Q: The target is an N-acetyltransferase domain-containing protein, with this sequence: MMGVNKRVFHTDRLQFRKYTMDDLPFYASLWGDEKVMRYIGNGTLKTFMQCKKSLEERVLSNYKNGLGLFVMIEKETGIRIGHAGLVKQKVDGKEEIEIGYWLLPKYWGKGYAKEAAAAFRDYGFQALQMNKLISLINPNHPASIFVARKTGLSYEKTTSFHEMDVLVYSIKRVG

The starting minibinder has this sequence: MSGSLEPGVSLSDFDSEEEMEDVLEEAKEIIASLTNGRLKRILKRAYKNFKEEVKEYLEENSQ

In silico complex, binder last:
């Protein structure tokens, strides 16, 4: 798993890098509450502590295994526009690796979601030697099926995950 | 990381009307395969909403 710690991931238009704690305000903004970061040190201290704990425990701690979420940067502008990566999930009692991505809404419609998903699919299979990857799709948002199809994933099943219904799409490594 | 369920996708991400119809058809095939009535109703509603969204998008972008 040494390659992830020493590499900057590139696609045609995107660059991916590890989060650091300096990115905490950006990380918090992806949860839809930019105001939380502006009011650090008040009632928002709990929100700051929650975001900090999440970043440390759910993102940074997973980099040692080549997993976690990576800051997504638009190359042309240098602007952080979202994140993507490979995330451990437990689905129907089985350990799975999910291709995860999230873009700020103003950057939707530019093909970035499929570009990021394809990049982390290849990373998972080629660099991490994963045998299977999944996507968890909210059935109320069927447009996400498009990204799964474009990255080669196929419908596997519909199941319950964290008290919500999800479509499970998957892909297995050939070979 | 339930936040990874946000799609980050809009209809302008699709390359063609054919790709939109492919997604609609696949959703319809999934609906047909479901035996759970609640899940079937949820996906049917989502399918109807998405189909209408596609229709509106194509009408706005057909000119």
């Amino acid at each position: 798993m040494m390659g992830v710690n020493k590499r900057v991931f590139h696609t045609d238009r995107l660059q991916f890098r590890k989060y650091t704690m300096d990115d905490l305000p950006f990380y918090a903004s992806l949860w839809g509450d930019e105001k939380v970061m502006r009011y650090i040190g008040n009632g928002t201290l709990k929100t700051f502590m929650q975001c900090k704990k999440s970043l440390e425990e759910r993102v940074l701690s997973n980099y040692k295994n080549g997993l976690g979420l990576f800051v997504m940067i638009e190359k042309e502008t240098g602007i952080r526009i979202g994140h993507a990566g490979l995330v451990k999930q437990k689905v129907d009692g089985k350990e799975e690796i999910e291709i995860g991505y999230w873009l700020l809404p103003k950057y939707w419609g530019k093909g970035y979601a499929k570009e990021a998903a394809a990049a982390f699919r290849d990373y998972g299979f080629q660099a991490l030697q994963m045998n299977k990857l999944i996507s968890l799709i909210n059935p109320n948002h069927p447009a996400s099926i498009f990204v799964a199809r474009k990255t080669g994933l196929s419908y596997e099943k519909t199941t319950s995950f964290h008290e919500m219904d999800v479509l499970v799409y998957s892909i297995k490594r050939v070979g | 990381m339930s936040g990874s369920l946000e799609p980050g996708v809009s209809l302008s991400d699709f390359d063609s009307e054919e790709e939109m119809e492919d997604v609609l058809e696949e959703a319809k095939e999934i609906i047909a395969s479901l035996t759970n009535g609640r899940l079937k109703r949820i996906l049917k509603r989502a399918y109807k909403n998405f189909k209408e969204e596609v229709k509106e998008y194509l009408e706005e972008n057909s000119q």

A: Every structure and binding effect discussed here is predicted by computation rather than measured.

Q: What happens when the binder takes Leu5 to Glu, Asp13 to Leu and Arg38 to Lys?

A: The design ranks far lower than the start, and its position on the target becomes uncertain. Originally, the binder's loop residue Asp13 hydrogen-bonds to the target's backbone at Gly109, Lys110 and Gly111, which a leucine side chain cannot do. Glu5 also puts charge where leucine met the target's Leu136 and Met164. Either could matter.

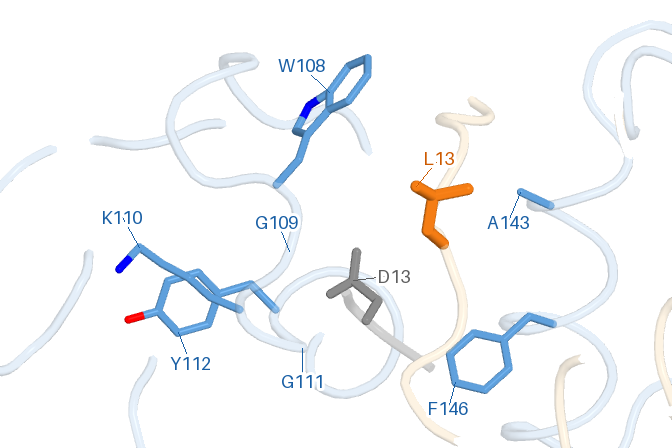
Binder Asp13 to Leu, overlaid on the earlier pose near target Gly109, Lys110 and Gly111, with the old side chain gray, the new one orange and target residues blue. These views use one predicted model apiece and draw its polar contacts as dashes; some don't hold up in repeat predictions, and the text doesn't count them.

Q: What about Ser4 to Phe, Asp13 to Asn and Phe14 to Ala?

A: Binding is predicted to weaken sharply, with no reliable placement. Asparagine resembles aspartate in shape but lacks the negative charge that suits backbone NH groups. Alanine removes the binder ring that lay against the target's Ala143 and Phe146.

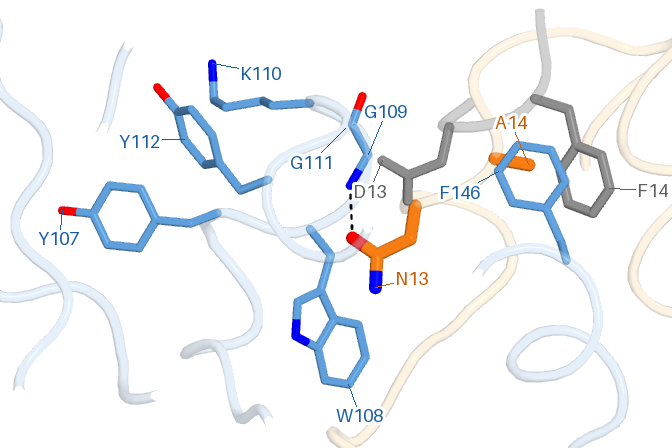
Binder Asp13 to Asn and Phe14 to Ala, with target Gly109, Lys110, Gly111 and Phe146.

Q: And Phe14 to Glu, Ile30 to Phe and Leu39 to Thr?

A: This ranks far lower, and the complex is poorly defined. Glu14 brings charge to a nonpolar contact. In the binder's first helix, Ile30 rests against the target's Tyr155 and Leu167, where a rigid ring may fit badly.

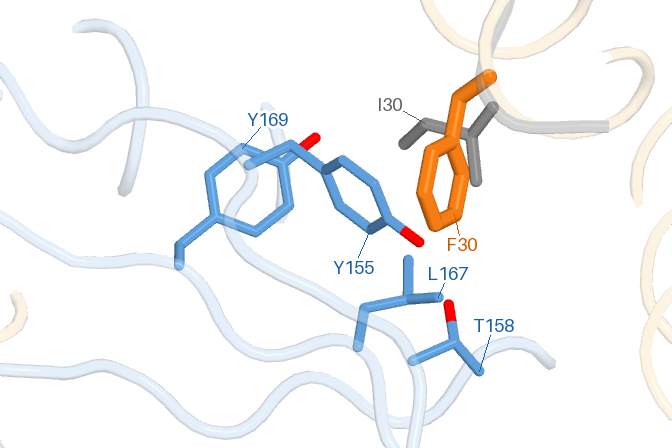
Binder Ile30 to Phe, overlaid on the earlier pose beside target Tyr155 and Leu167.

Q: How do Glu6 to Trp, Asp22 to Trp and Ala46 to Trp fare?

A: They are predicted to impair binding severely, although each tryptophan finds a contact. The binder's Trp6 meets the target's Trp102. Trp22 still touches the target's Arg149 but cannot keep aspartate's salt bridge. Trp46 contacts the target's Pro139 and Asn140, whereas alanine met Asn140 and Pro142, and the binder's Phe50 loses target Ala143. Added bulk apparently does not repay these losses.

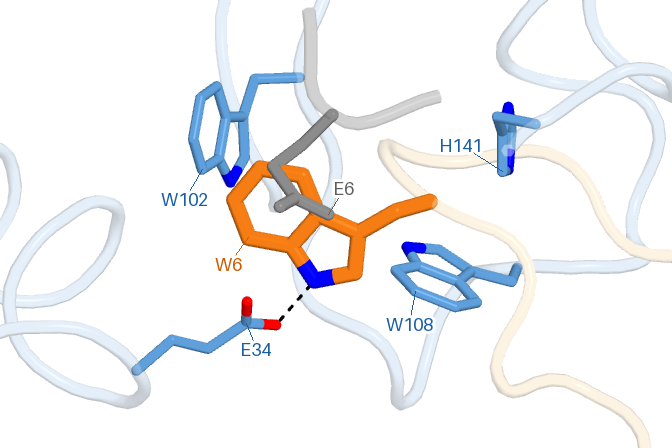
Binder Glu6 to Trp near target Trp102 and Trp108, with the old binder overlaid on the new pose.

Q: What comes of Val9 to Trp, Asp15 to Met and Glu19 to Lys?

A: The ranking falls steeply, and no dependable pose emerges. The binder's Asp15 forms salt bridges with the target's Lys114 and Lys150, and Glu19 also pairs with Lys150. Neutralizing one acid and reversing the other's charge probably spoils that attraction. Trp9 may also crowd the target's Ala143 and Val147.

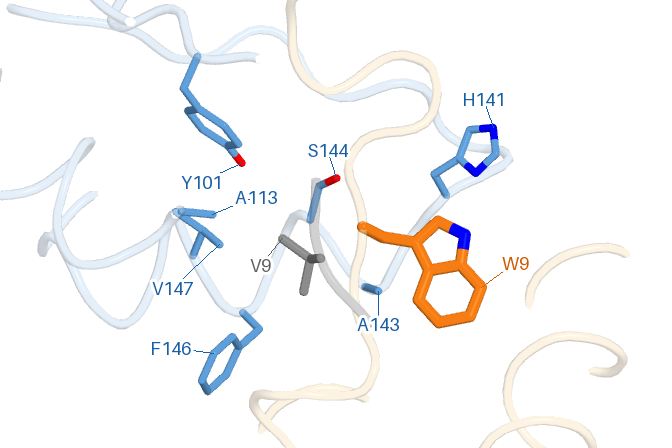
Binder Val9 to Trp, overlaid on the earlier pose beside target Ala143 and Val147.

Q: Suppose the replacements are Asp15 to Leu, Glu26 to Ala and Arg38 to Met?

A: Predicted binding is much weaker, and the arrangement is uncertain. Each replacement removes a charged partner: Asp15 for the target's lysines, Glu26 for its Arg149 and Arg38 for its Asp165. Alanine also cannot make Glu26's hydrogen bond to target Tyr169.

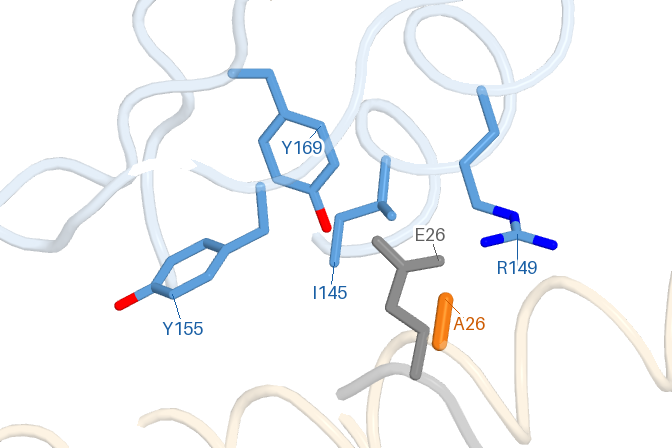
Binder Glu26 to Ala, with target Arg149 and Tyr169.

Q: What of Val9 to Ser, Ile42 to Tyr and Phe50 to Asp?

A: That design ranks far lower and has no trustworthy pose. Val9 and Phe50, the latter in the binder's second helix, both cover the target's Ala143, so polar replacements plausibly sacrifice hydrophobic contact. Tyr42 adds bulk where isoleucine met the target's Pro139.

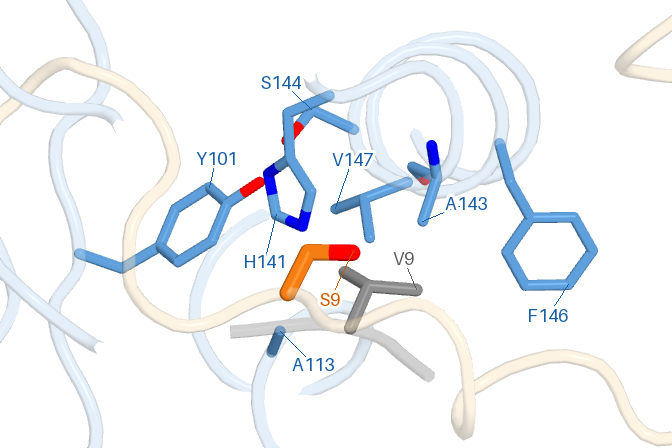
Binder Val9 to Ser, with target Ala143 and Val147.

Q: And Glu26 to Asp, Arg38 to Gln and Phe50 to His?

A: A large weakening of binding is predicted. The binder's Asp26 keeps the salt bridge to target Arg149 and the hydrogen bond to Tyr169, so the trouble may lie elsewhere. Gln38 trades its salt bridge for a hydrogen bond to the target's Thr158 backbone, though the binder's Arg41 takes over pairing with target Asp165. His50 makes no lasting contact, and the binder's Phe14 and Leu43 lose target Ala143 and Pro139, respectively.

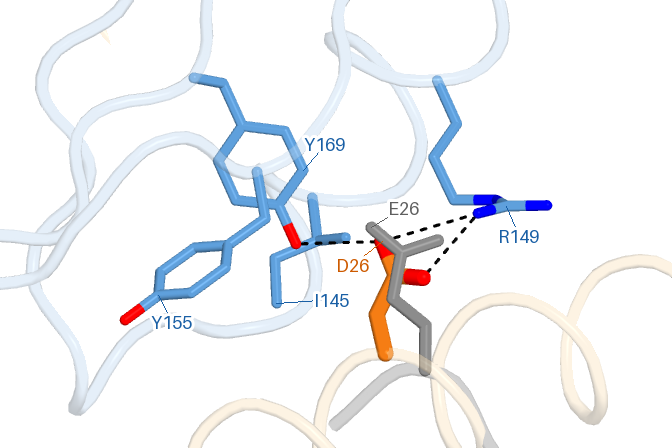
Binder Glu26 to Asp, with target Ile145, Arg149 and Tyr169.

Q: Where do Gly3 to Ala, Val23 to Tyr and Phe50 to Leu lead?

A: To a far lower rank and an unresolved binding mode. The binder's Val23 sits against the target's Ile145 and Phe146, perhaps with too little room for tyrosine. Leu50 stays hydrophobic but may cover the target's Pro142 and Ala143 less well than a ring.

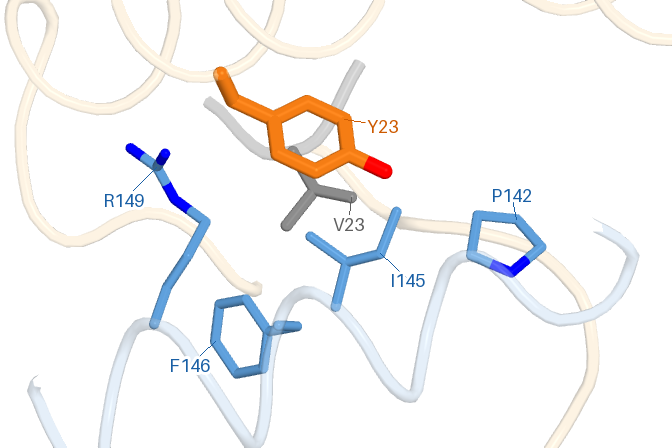
Binder Val23 to Tyr, with target Ile145 and Phe146.

Q: What about Ser12 to His, Glu26 to Lys and Ala46 to Val?

A: These are predicted to impair binding greatly, leaving the pose in doubt. The binder's Lys26 would face the target's Arg149, likely turning attraction into repulsion. Val46 adds a branched side chain where alanine lay close to the target's Asn140 and Pro142.

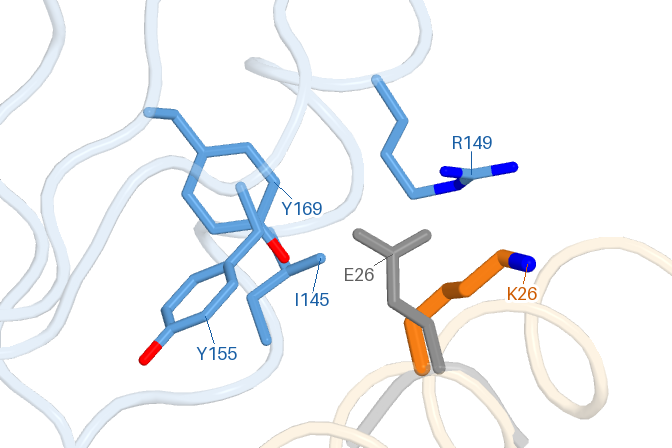
Binder Glu26 to Lys, with target Arg149 and Tyr169.

Q: How about Glu6 to Ser, Ser10 to Glu and Lys55 to Glu?

A: The rank is essentially unchanged, so the start remains the best design so far. The binder's Glu6 only grazed the target, while Ser6 makes a backbone hydrogen bond to target Ser144. Glu10 leans on the target's Trp108, and position 55 has no stable contact either way. The new contacts bring no clear net gain.

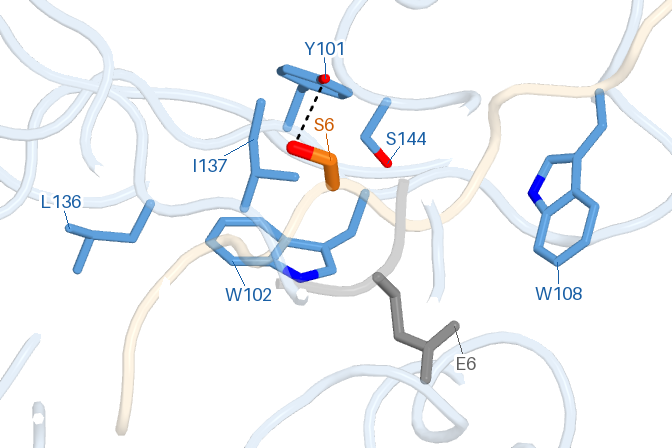
Binder Glu6 to Ser, with target Tyr101, Trp102 and Ser144.

Q: And Asp13 to Thr, Val23 to Phe and Ser33 to Val?

A: The design ranks far lower, with no credible placement. Threonine's hydroxyl is probably a poor substitute for a carboxylate at the target's Gly109 to Gly111 loop. Phe23, like tyrosine, may crowd the target's Ile145 and Phe146. The binder's Ser33 was only a marginal contact.

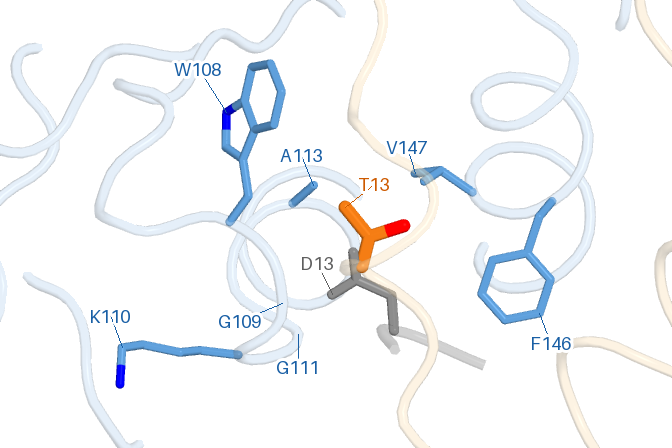
Binder Asp13 to Thr, with target Gly109, Lys110 and Gly111.

Q: What follows from Val9 to Leu, Asp15 to Glu and Val23 to Phe?

A: Predicted binding drops heavily, and the pose is again unreliable. All three preserve charge or hydrophobicity but enlarge the side chain, suggesting that fit matters along the target helix bearing Phe146 and Lys150. Since the binder's Phe23 recurs here, the other two could be harmless.

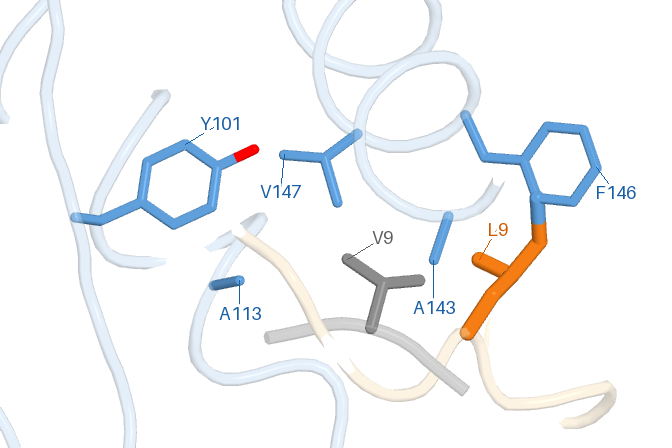
Binder Val9 to Leu, with target Ala143, Phe146 and Val147.

Q: What about Leu5 to Phe, Gly8 to Gln and Ser12 to Tyr?

A: This also ranks far lower, without a settled pose. Phe5 changes the shape presented to the target's Leu136 and Met164. The binder's Gly8 and Ser12 only brush the target, so their contacts explain little, though losing glycine could restrict how the loop bends.

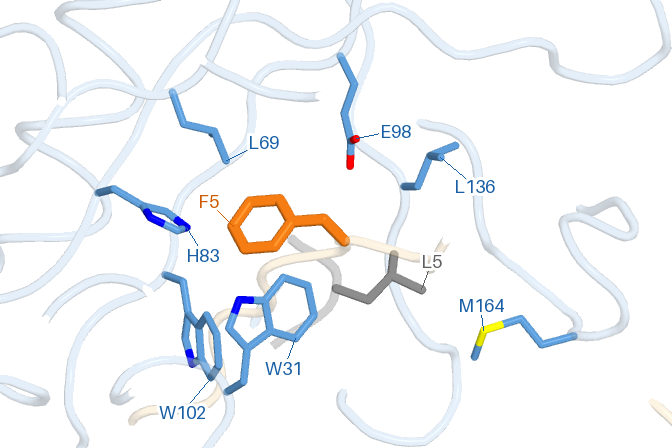
Binder Leu5 to Phe, overlaid on the earlier pose near target Leu136 and Met164.

Q: And Glu6 to Gln, Pro7 to Asn and Ile42 to Gln?

A: These are predicted to strengthen binding, and this becomes the best design so far. The binder's Glu6 and Pro7 hardly engaged the target. Now Gln6 hydrogen-bonds to the target's Ile99 backbone, Tyr101 and Ser135. Asn7 bonds to the backbone of target Val36 and Leu103 and nestles against Trp102 and Trp108. It also pairs backbone to backbone with target Tyr101, plausibly helped by an NH group that proline lacks. Gln42 retains the contact with target Pro139. The loop's new bonds likely explain the gain, though no replacement is isolated.

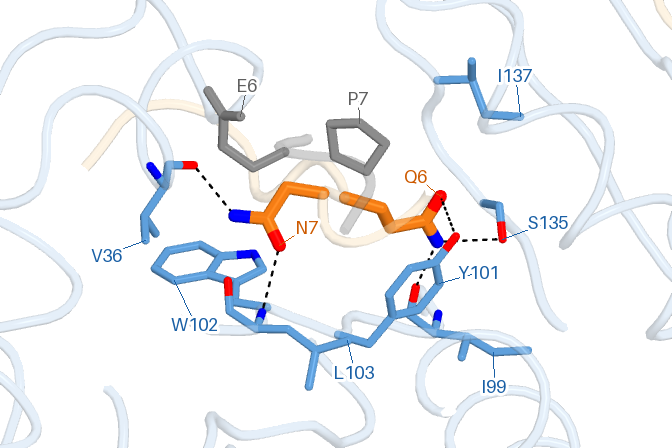
Binder Glu6 to Gln and Pro7 to Asn, with target Val36, Ile99, Tyr101, Leu103 and Ser135.

Q: With those carried forward, what do Met1 to Arg, Ser2 to Ala and Asp13 to Ile do?

A: They rank far below the best design so far and leave the complex ill defined. The binder's Ile13 cannot hydrogen-bond through its side chain to the target's Gly109 to Gly111 loop. Arg1 may also be repelled by the target's Arg58, and Ala2 alters a contact with its His162.

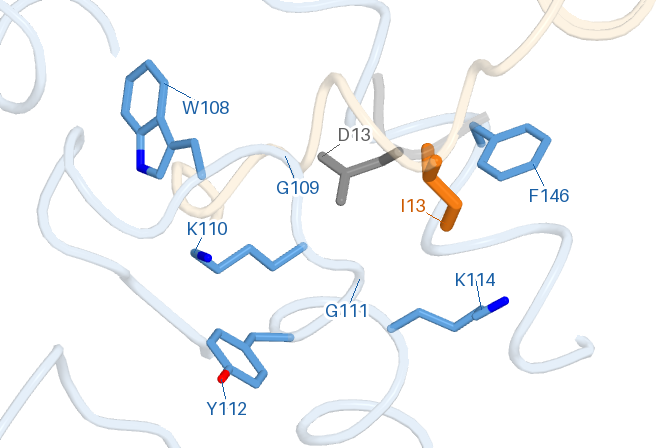
Binder Asp13 to Ile, with target Gly109, Lys110 and Gly111.

Q: What about Leu5 to Ala, Phe14 to Leu and Leu34 to Asn?

A: The design ranks lower than the best design so far. The binder's Ala5 gains backbone hydrogen bonds but gives up leucine's contacts with target Ile40, Leu136 and Met164. Leu14 keeps the target's Phe146 but loses Ala143, and Asn34 only skims its Thr158. The binder's Gln6 also loses its bond to target Tyr101. Reduced hydrophobic contact is a plausible cause.

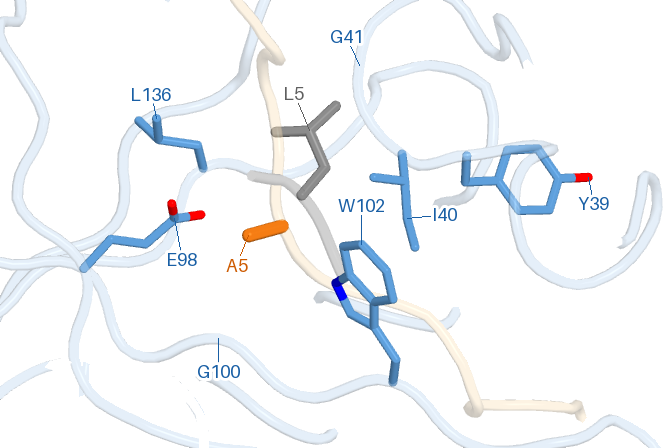
Binder Leu5 to Ala, with target Ile40, Glu98, Trp102 and Leu136.

Q: And Ser10 to Glu, Glu19 to Asp and Leu39 to Ala?

A: This is predicted to improve binding and becomes the best design so far. The binder's Glu10 rests on the target's Trp108, which serine scarcely reached, though it also appeared in the design whose rank was unchanged. Asp19 preserves the contact with target Phe146 and the salt bridge to Lys150. Ala39 keeps the target's Asp165 but loses Thr158, and the binder's Val9 gains target Ser144. These modest shifts do not clearly explain the improvement.

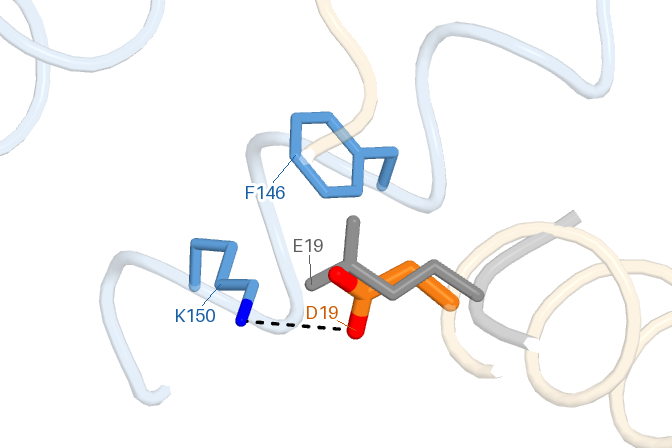
Binder Glu19 to Asp, with target Phe146 and Lys150.

Q: Which design is best overall?

A: That last one, which ranks far higher than the start and has a confidently predicted interface. It carries Gln6, Asn7, Glu10, Asp19, Ala39 and Gln42: MSGSLQNGVELSDFDSEEDMEDVLEEAKEIIASLTNGRAKRQLKRAYKNFKEEVKEYLEENSQ

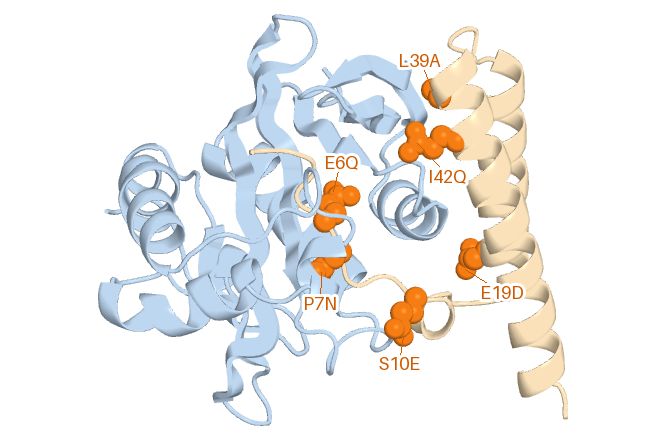
The whole final complex, with the target pale blue, the binder pale orange and side chains that differ from the start as orange spheres.

Q: What does this target want from a binder?

A: Replacements always come in groups, so individual preferences are inferences. In the binder's opening loop, the predictions favor neutral amides at 6 and 7 that hydrogen-bond around the target's Tyr101, and aspartate at 13 for the target's Gly109 to Gly111 backbone.

They favor acids at binder positions 15, 19, 22 and 26, facing the target's Lys114, Lys150 and Arg149, with Arg38 opposite its Asp165. Hydrophobic contact comes from the binder's Leu5 and Ile30, and from compact Val9, Val23 and Ala46 and aromatic Phe14 and Phe50 around the target's Pro142 to Val147 helix. Binder positions 39 and 42 accept alanine and glutamine.

The predictions argue against replacing the binder's Asp13, removing or reversing the paired charges, enlarging positions 9, 23 or 46, and giving up the rings at 14 and 50.